Fitting a minibinder to a pinworm ankyrin repeat protein

A surface that mixes hydrophobic side chains with charged and polar ones poses an awkward problem. A binder has to cover the greasy parts, yet any polar group it shuts away from water needs a new partner. The site here is such a surface, on the ANK_REP_REGION domain-containing protein of the pinworm Enterobius vermicularis. All the structures and binding effects described below are computed, and none has been measured in a laboratory.

The target sequence, which may be one domain of the protein: MEYYYGEQLTQYAEKGDLEGIRVLLEKHQEFDEERIEEAMKTALFAASRKGHTGIVKMLIDYGANVVSTDELEVILCC

The starting design, a minibinder of 70 residues: MSASERRAERLAELIERRASKLPPEESKELKRRAEFYKKNFKNMSEEEKADAIAEMTVMLVEAAAKVKRQ

Predicted complex (target, then binder):
């Protein structure tokens, strides 16, 4: 179902599966922009924690660049 | 200074702060990398600036994870 999209995106981001990320970002255009933004933010942090720079860059290119440095600092503190 | 330059500067500061909590060799290398971006960012092309922001974000997250593992 549609609520699995965010979880799938995050799982691919953690594993470093760049092609999986690309397919998910290109395949789904039927959505609530707010839900996609949250999914991309969560995936961005997962990829960043694992050091998957290619995935981080791809997420930023698709619009995950809405995450501020203040938000990053808070999340990394926890 | 531009918004992107301010973001790069803030990222470098966050990286350096966490790097100071790592073993000396790792700390030195990470600070060197952060200083490179801080010094050169304004002269980068728009594409290079985007790449730099992504790389510094990864550097910050990796540094934070290493500090937590200590």
């Amino acid at each position: 179902m549609e609520y699995y999209y965010g979880e799938q995106l995050t799982q691919y981001a953690e594993k470093g599966d760049l092609e999986g990320i690309r397919v998910l970002l290109e395949k789904h255009q039927e959505f609530d922009e707010e839900r996609i933004e949250e999914a991309m933010k969560t995936a961005l942090f997962a990829a960043s924690r694992k050091g998957h720079t290619g995935i981080v860059k791809m997420l930023i290119d698709y619009g995950a660049n809405v995450v501020s440095t203040d938000e990053l600092e808070v999340i990394l503190c926890c | 200074m531009s918004a992107s330059e301010r973001r790069a500067e803030r990222l470098a500061e966050l990286i350096e702060r966490r790097a100071s909590k790592l073993p000396p060799e790792e700390s030195k290398e990470l600070k060197r990398r952060a200083e490179f971006y801080k010094k050169n960012f304004k002269n980068m092309s728009e594409e290079e600036k985007a790449d730099a922001i992504a790389e510094m974000t990864v550097m910050l997250v990796e540094a934070a994870a290493k500090v937590k593992r200590q």

At the outset, the binder's first helix lies against target V67, T69 and E73, while its third helix meets target S48, R49, T53, K57 and L76. In each round, a script makes one or more replacements in the best design so far, called the parent.

1. R7Q exchanges an arginine in the binder's first helix for neutral glutamine. The arginine forms a hydrogen bond to the backbone of target V67. With this replacement, predicted binding is essentially unaffected, and the parent stays. Glutamine makes the same backbone bond, which suggests that this contact does not need a positive charge.

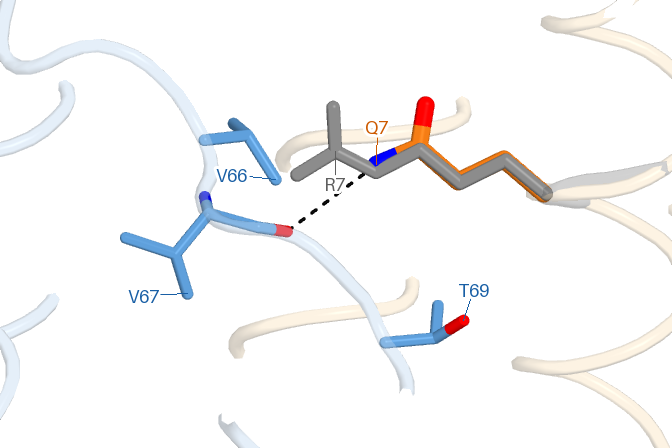
R7Q near target V66, V67 and T69, with the old binder laid onto the new pose, the old side chain in gray, the new one in orange and target residues in blue. Here and below, any dashes link polar atoms that lie close in one sampled model; the text goes by what most predictions agree on, which may be fewer bonds.

2. T57H puts histidine in the third helix, where threonine only grazes target S48 and L72. For binding to the target, this is predicted to be highly beneficial, and the variant becomes the parent. H57 rests against target L44 and F45 and hydrogen bonds to S48. Its ring probably suits the spot by offering both a flat face for packing and nitrogens for the serine hydroxyl. Elsewhere, binder E47 gains a salt bridge to target K57, and binder R7 and I53 reach target V66, though R7 loses its backbone bond.

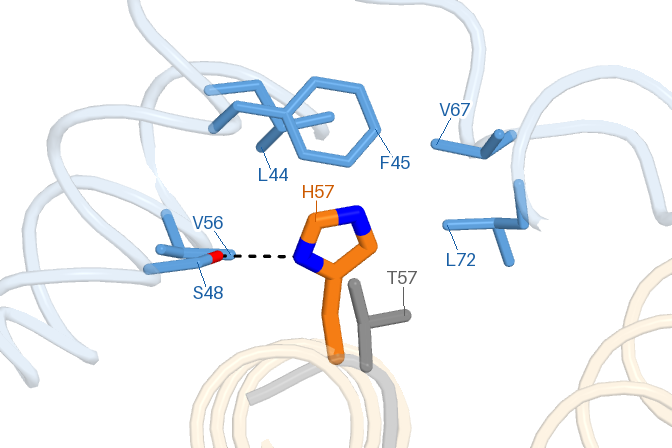
T57H among target L44, F45, S48 and L72.

3. L60Y and K68R arrive together in the third helix. In the parent, L60 touches target L76, while K68 lies against target C78 and bonds to its backbone. On evaluation, this binder is predicted to bind more strongly than the parent, so both replacements carry forward. Y60 packs against target E71 and hydrogen bonds to it, and R68 takes up contact with target L76. The larger side chains may cover more surface, but this round cannot divide the credit.

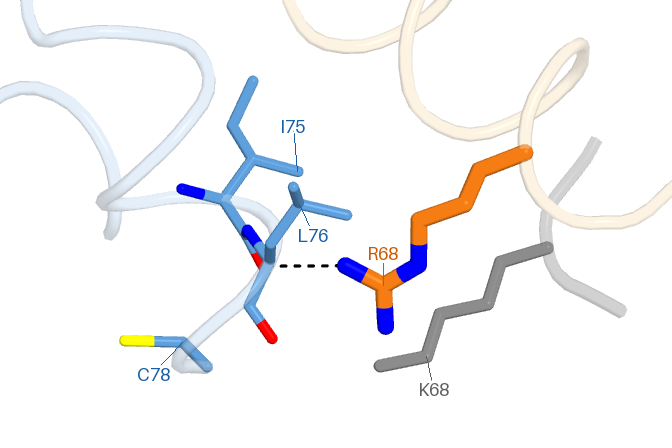
K68R beside target I75, L76 and C78.

4. H57T restores threonine in place of the histidine, which now contacts target L44, F45 and V66 and bonds to S48. The prediction marks this as probably a much worse binder, and H57 stays. Threonine packs only against target V56, and binder I53, V58 and R68 each lose a contact. The histidine seems to help seat the whole helix as well as fill its own niche.

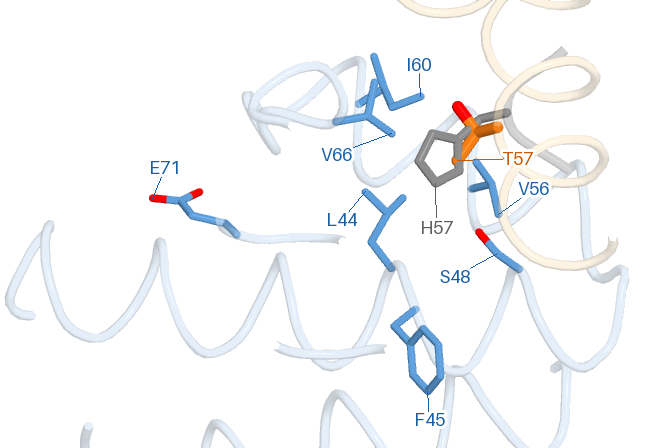
H57T with target L44, F45, S48, V56 and V66.

5. E62Q removes the charge from a third-helix glutamate that just brushes target S48. With this replacement, modelled binding improves, and Q62 joins the parent. The glutamine leans on target R49 and hydrogen bonds to its backbone. A likely reason is that an amide can donate a hydrogen bond to a backbone carbonyl, which the similarly shaped carboxylate cannot do.

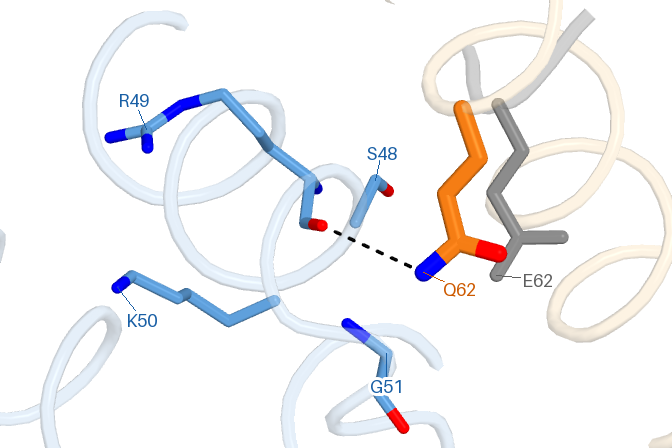
E62Q next to target S48, R49, K50 and G51.

6. V58E introduces an acid where a third-helix valine nestles against target S48 and T53. For binding to the target, the computed effect is very harmful, and valine is kept. The variant cannot be placed on the target with any certainty, so its contacts are unknown. Plausibly, a longer, charged side chain fits poorly in this close space and pays heavily for shedding water.

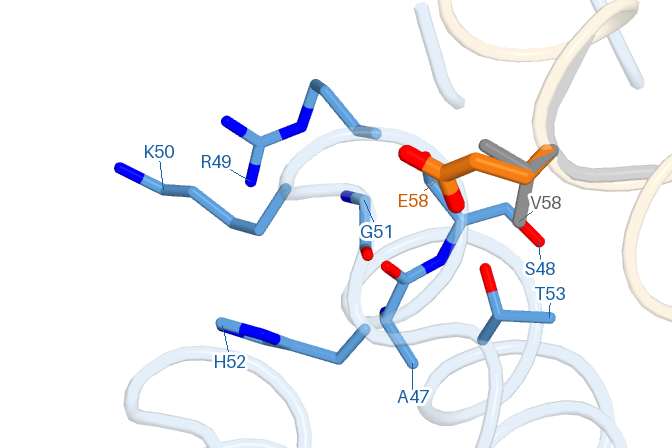
V58E, with the variant laid onto the earlier design's pose, near target S48, G51 and T53.

7. L11P and A50K alter the first and third helices. L11 has only glancing contact with target V66 and V67, as A50 does with target K57. This binder is expected to bind far more weakly than the parent and is set aside. The pose shifts, with P11 against target V67 and K50 touching target K57 and pairing with D61. Binder E47 ends up near that same acid, and binder R7 and R10 leave target V67. Proline may distort the first helix, though either replacement could contribute.

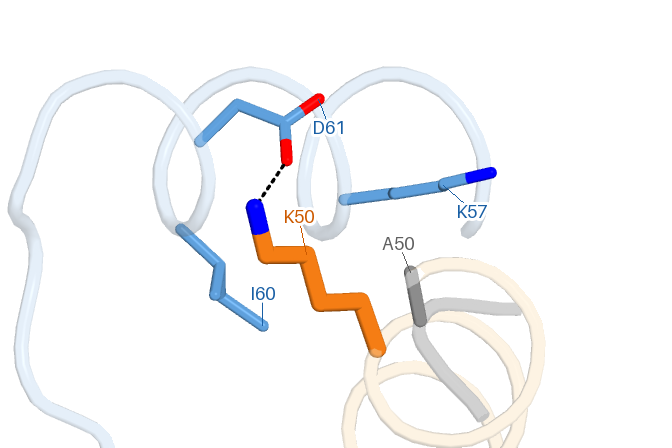
A50K near target K57, I60 and D61.

8. A50K now comes alone, replacing the alanine that skims target K57. The modelling points to a worse binder, so alanine remains. K50 lies against target K57, possibly an unfavorable meeting of positive charges, and binder R7 loses target V67. The setback is smaller than in round 7, suggesting that the proline adds harm there.

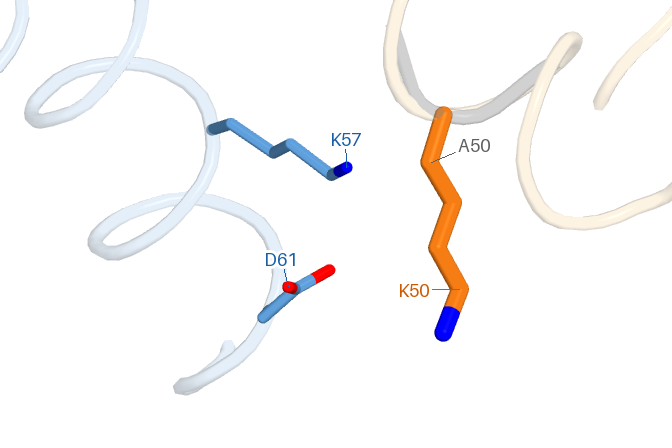
A50K beside target K57 and D61.

9. Y60L returns binder position 60 to leucine. In the current parent, the tyrosine rests on target V74. On this reversal, predicted binding suffers, and Y60 is retained. Leucine touches target L72 instead, while binder R7 and R10 lose target V67 and binder I53 loses target V66. This supports a contribution from tyrosine in round 3, perhaps because the shorter, branched leucine seats the helix differently.

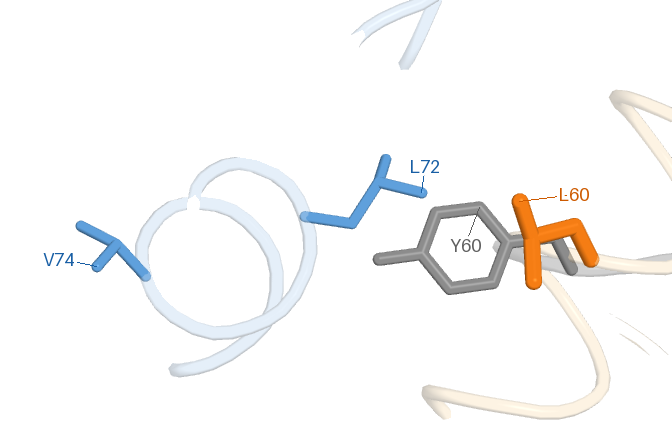
Y60L with target L72 and V74.

10. I53Y places an aromatic ring where a third-helix isoleucine meets target V66. For binding, the replacement is predicted to be harmful, and it is dropped. Y53 keeps target V66 and adds I60, but binder H57 loses V66, and the first helix trades contacts with target V67 for T69. The bulkier ring may win its extra contact at its neighbors' expense.

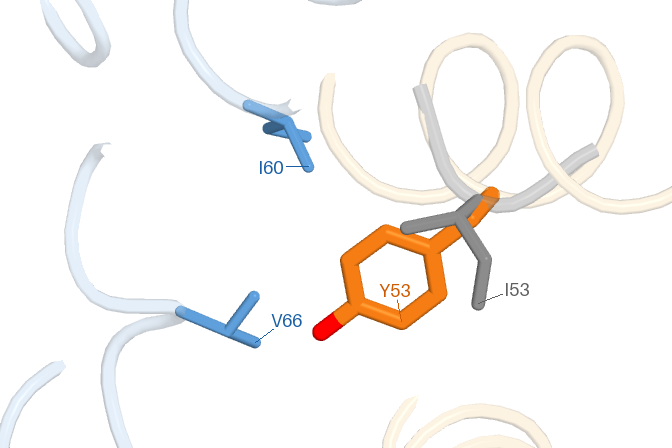
I53Y against target I60 and V66.

11. M1P changes the binder's first residue, a loop methionine with no lasting target contact. On evaluation, the variant is expected to bind more weakly than the parent, which stands. Proline makes no stable contact either, yet binder R7 and R10 lose target V67, and binder I53 loses target V66. Nothing in the contacts at position 1 explains this.

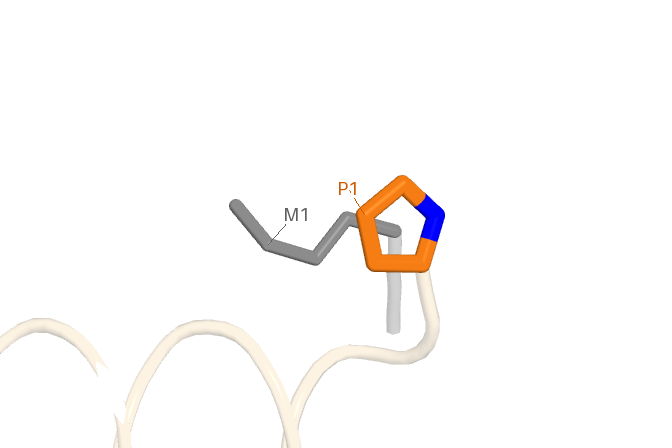
M1P, with no target residue close enough to be drawn.

12. A50K and A65E add opposite charges to the third helix, replacing alanines that lightly touch target K57 and C78, respectively. The computed verdict is that this is probably a worse binder, and neither is kept. Both form salt bridges, K50 with target D61 and E65 with target R49. However, the pose shifts and some packing on target V66 and V67 disappears. Salt bridges compete with water, and these may repay too little of that loss.

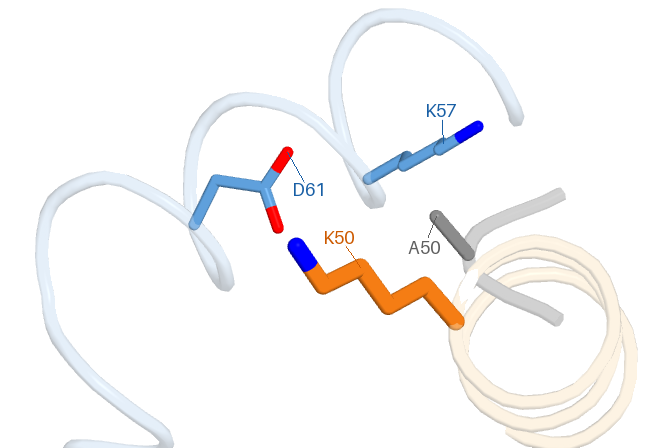
A50K shown with target K57 and D61.

13. Y60M swaps the binder tyrosine lying on target V74 for flexible methionine. Here, predicted binding is about unchanged, and the parent keeps tyrosine. M60 touches target L72, just as leucine does in round 9, but without the losses elsewhere. The ring and hydroxyl therefore appear dispensable, and reach or adaptable shape may matter more.

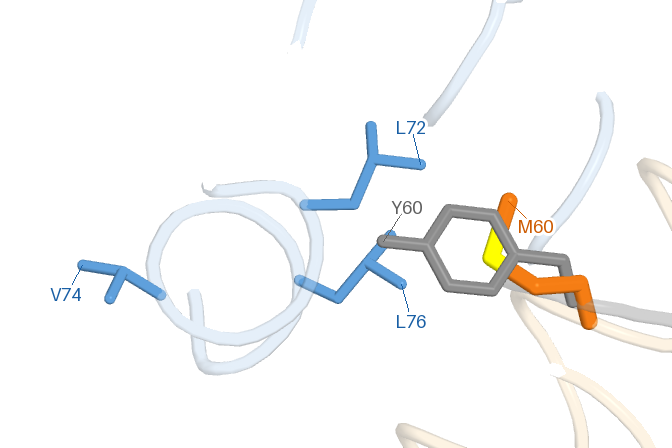
Y60M near target L72, V74 and L76.

14. E46K and I53Y pair a charge reversal with an aromatic replacement in the third helix. E46 has no consistent partner on the target, while I53 sits against target V66. For binding, the combination is modelled as harmful and is not carried forward. K46 finds no partner, and Y53 again meets target I60 and V66, with the same losses as in round 10. The tyrosine could thus account for the result, leaving the lysine's effect unclear.

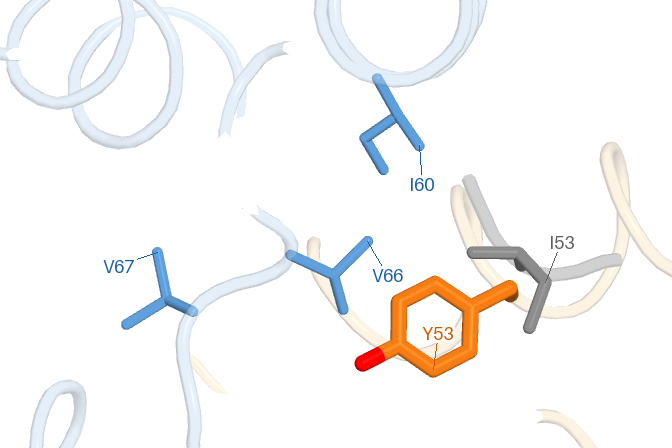
I53Y beside target I60, V66 and V67.

15. V61E replaces a third-helix valine that packs against target F45, S48 and R49. This binder is predicted to bind far more weakly than the parent, so V61 stays. Glutamate touches the same residues but forms no salt bridge with the arginine. The pose moves, and contacts with target V66 and V67 are lost. Pressing an unpaired charge against a phenylalanine is the likely cost.

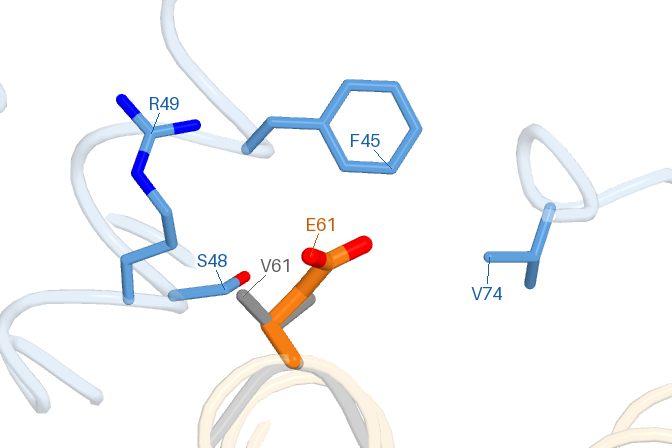
V61E, with the old binder laid onto the new pose, among target F45, S48, R49 and V74.

16. R7K substitutes one positive side chain for another in the first helix, where arginine now lies across target V66 and V67. The prediction reads as probably a neutral change, and R7 remains. Lysine covers the same valines, suggesting that the hydrocarbon stretch common to both side chains does the packing.

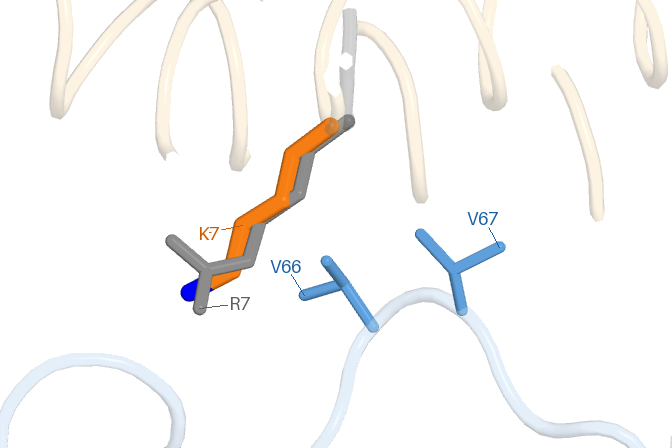
R7K alongside target V66 and V67.

17. E47W puts tryptophan in place of the third-helix glutamate that forms a salt bridge with target K57. With this replacement, computed binding suffers badly, and the glutamate is kept. W47 scarcely reaches the lysine, while binder R10 loses target V67 and binder I53 loses target V66. The charge pair probably helps anchor this end of the helix, and the large ring supplies little packing in exchange.

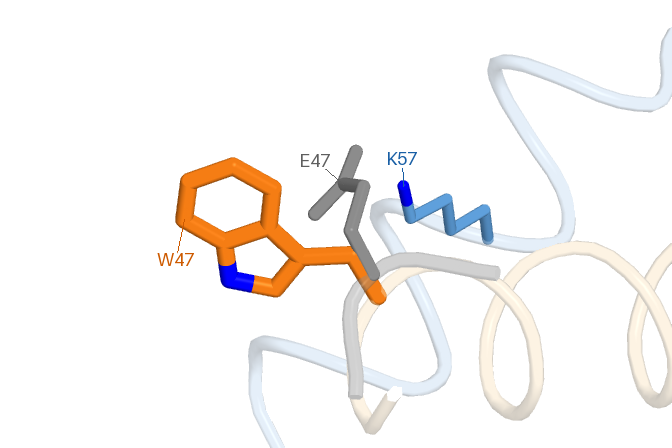
E47W next to target K57.

The best design overall is the parent established in round 5. It carries T57H, L60Y, E62Q and K68R, and it is predicted to bind far better than the starting design, with a confidently modelled interface.

Its sequence: MSASERRAERLAELIERRASKLPPEESKELKRRAEFYKKNFKNMSEEEKADAIAEMHVMYVQAAAKVRRQ

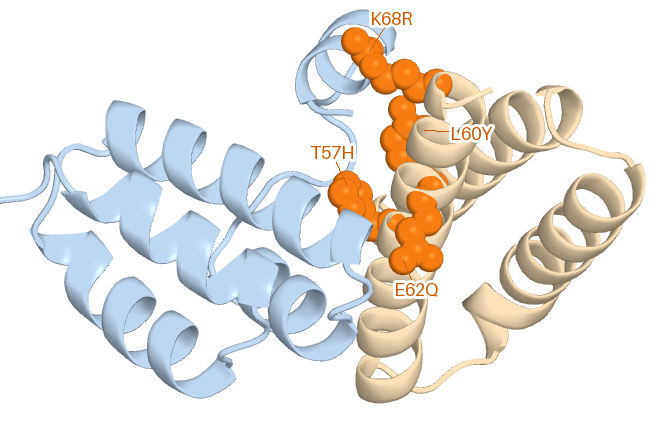
The final complex, with the target in pale blue, the binder in pale orange and the side chains that differ from the start as orange spheres.

For this target, the predictions favor a helix with a closely fitted, uncharged center. Binder position 57 gives the clearest gain, with a histidine that covers target L44, F45 and V66 while bonding to S48. Beside it, positions 58 and 61 favor compact, hydrophobic valine over glutamate, and position 62 favors an amide that can bond to the backbone of target R49. Isoleucine suits binder position 53 better than tyrosine does, while position 60 accepts tyrosine or methionine more readily than leucine.

The favored charges lie farther out. Binder E47 and D51 pair with target K57, and binder R68 holds the backbone of target I75 and C78, although neither D51 nor R68 is tested alone. In the first helix, arginine or lysine at position 7 covers target V66 and V67, with binder R10 also resting on V67. Many variants with weaker predicted binding lose some packing on these two valines, which makes it worth preserving.

The predictions argue against acids at binder positions 58 and 61, lysine at 50, trading the acid at 47 for bulk, and proline at 1 and probably at 11. They also give little reason to pursue a new salt bridge if it comes with a shifted pose and the loss of existing packing.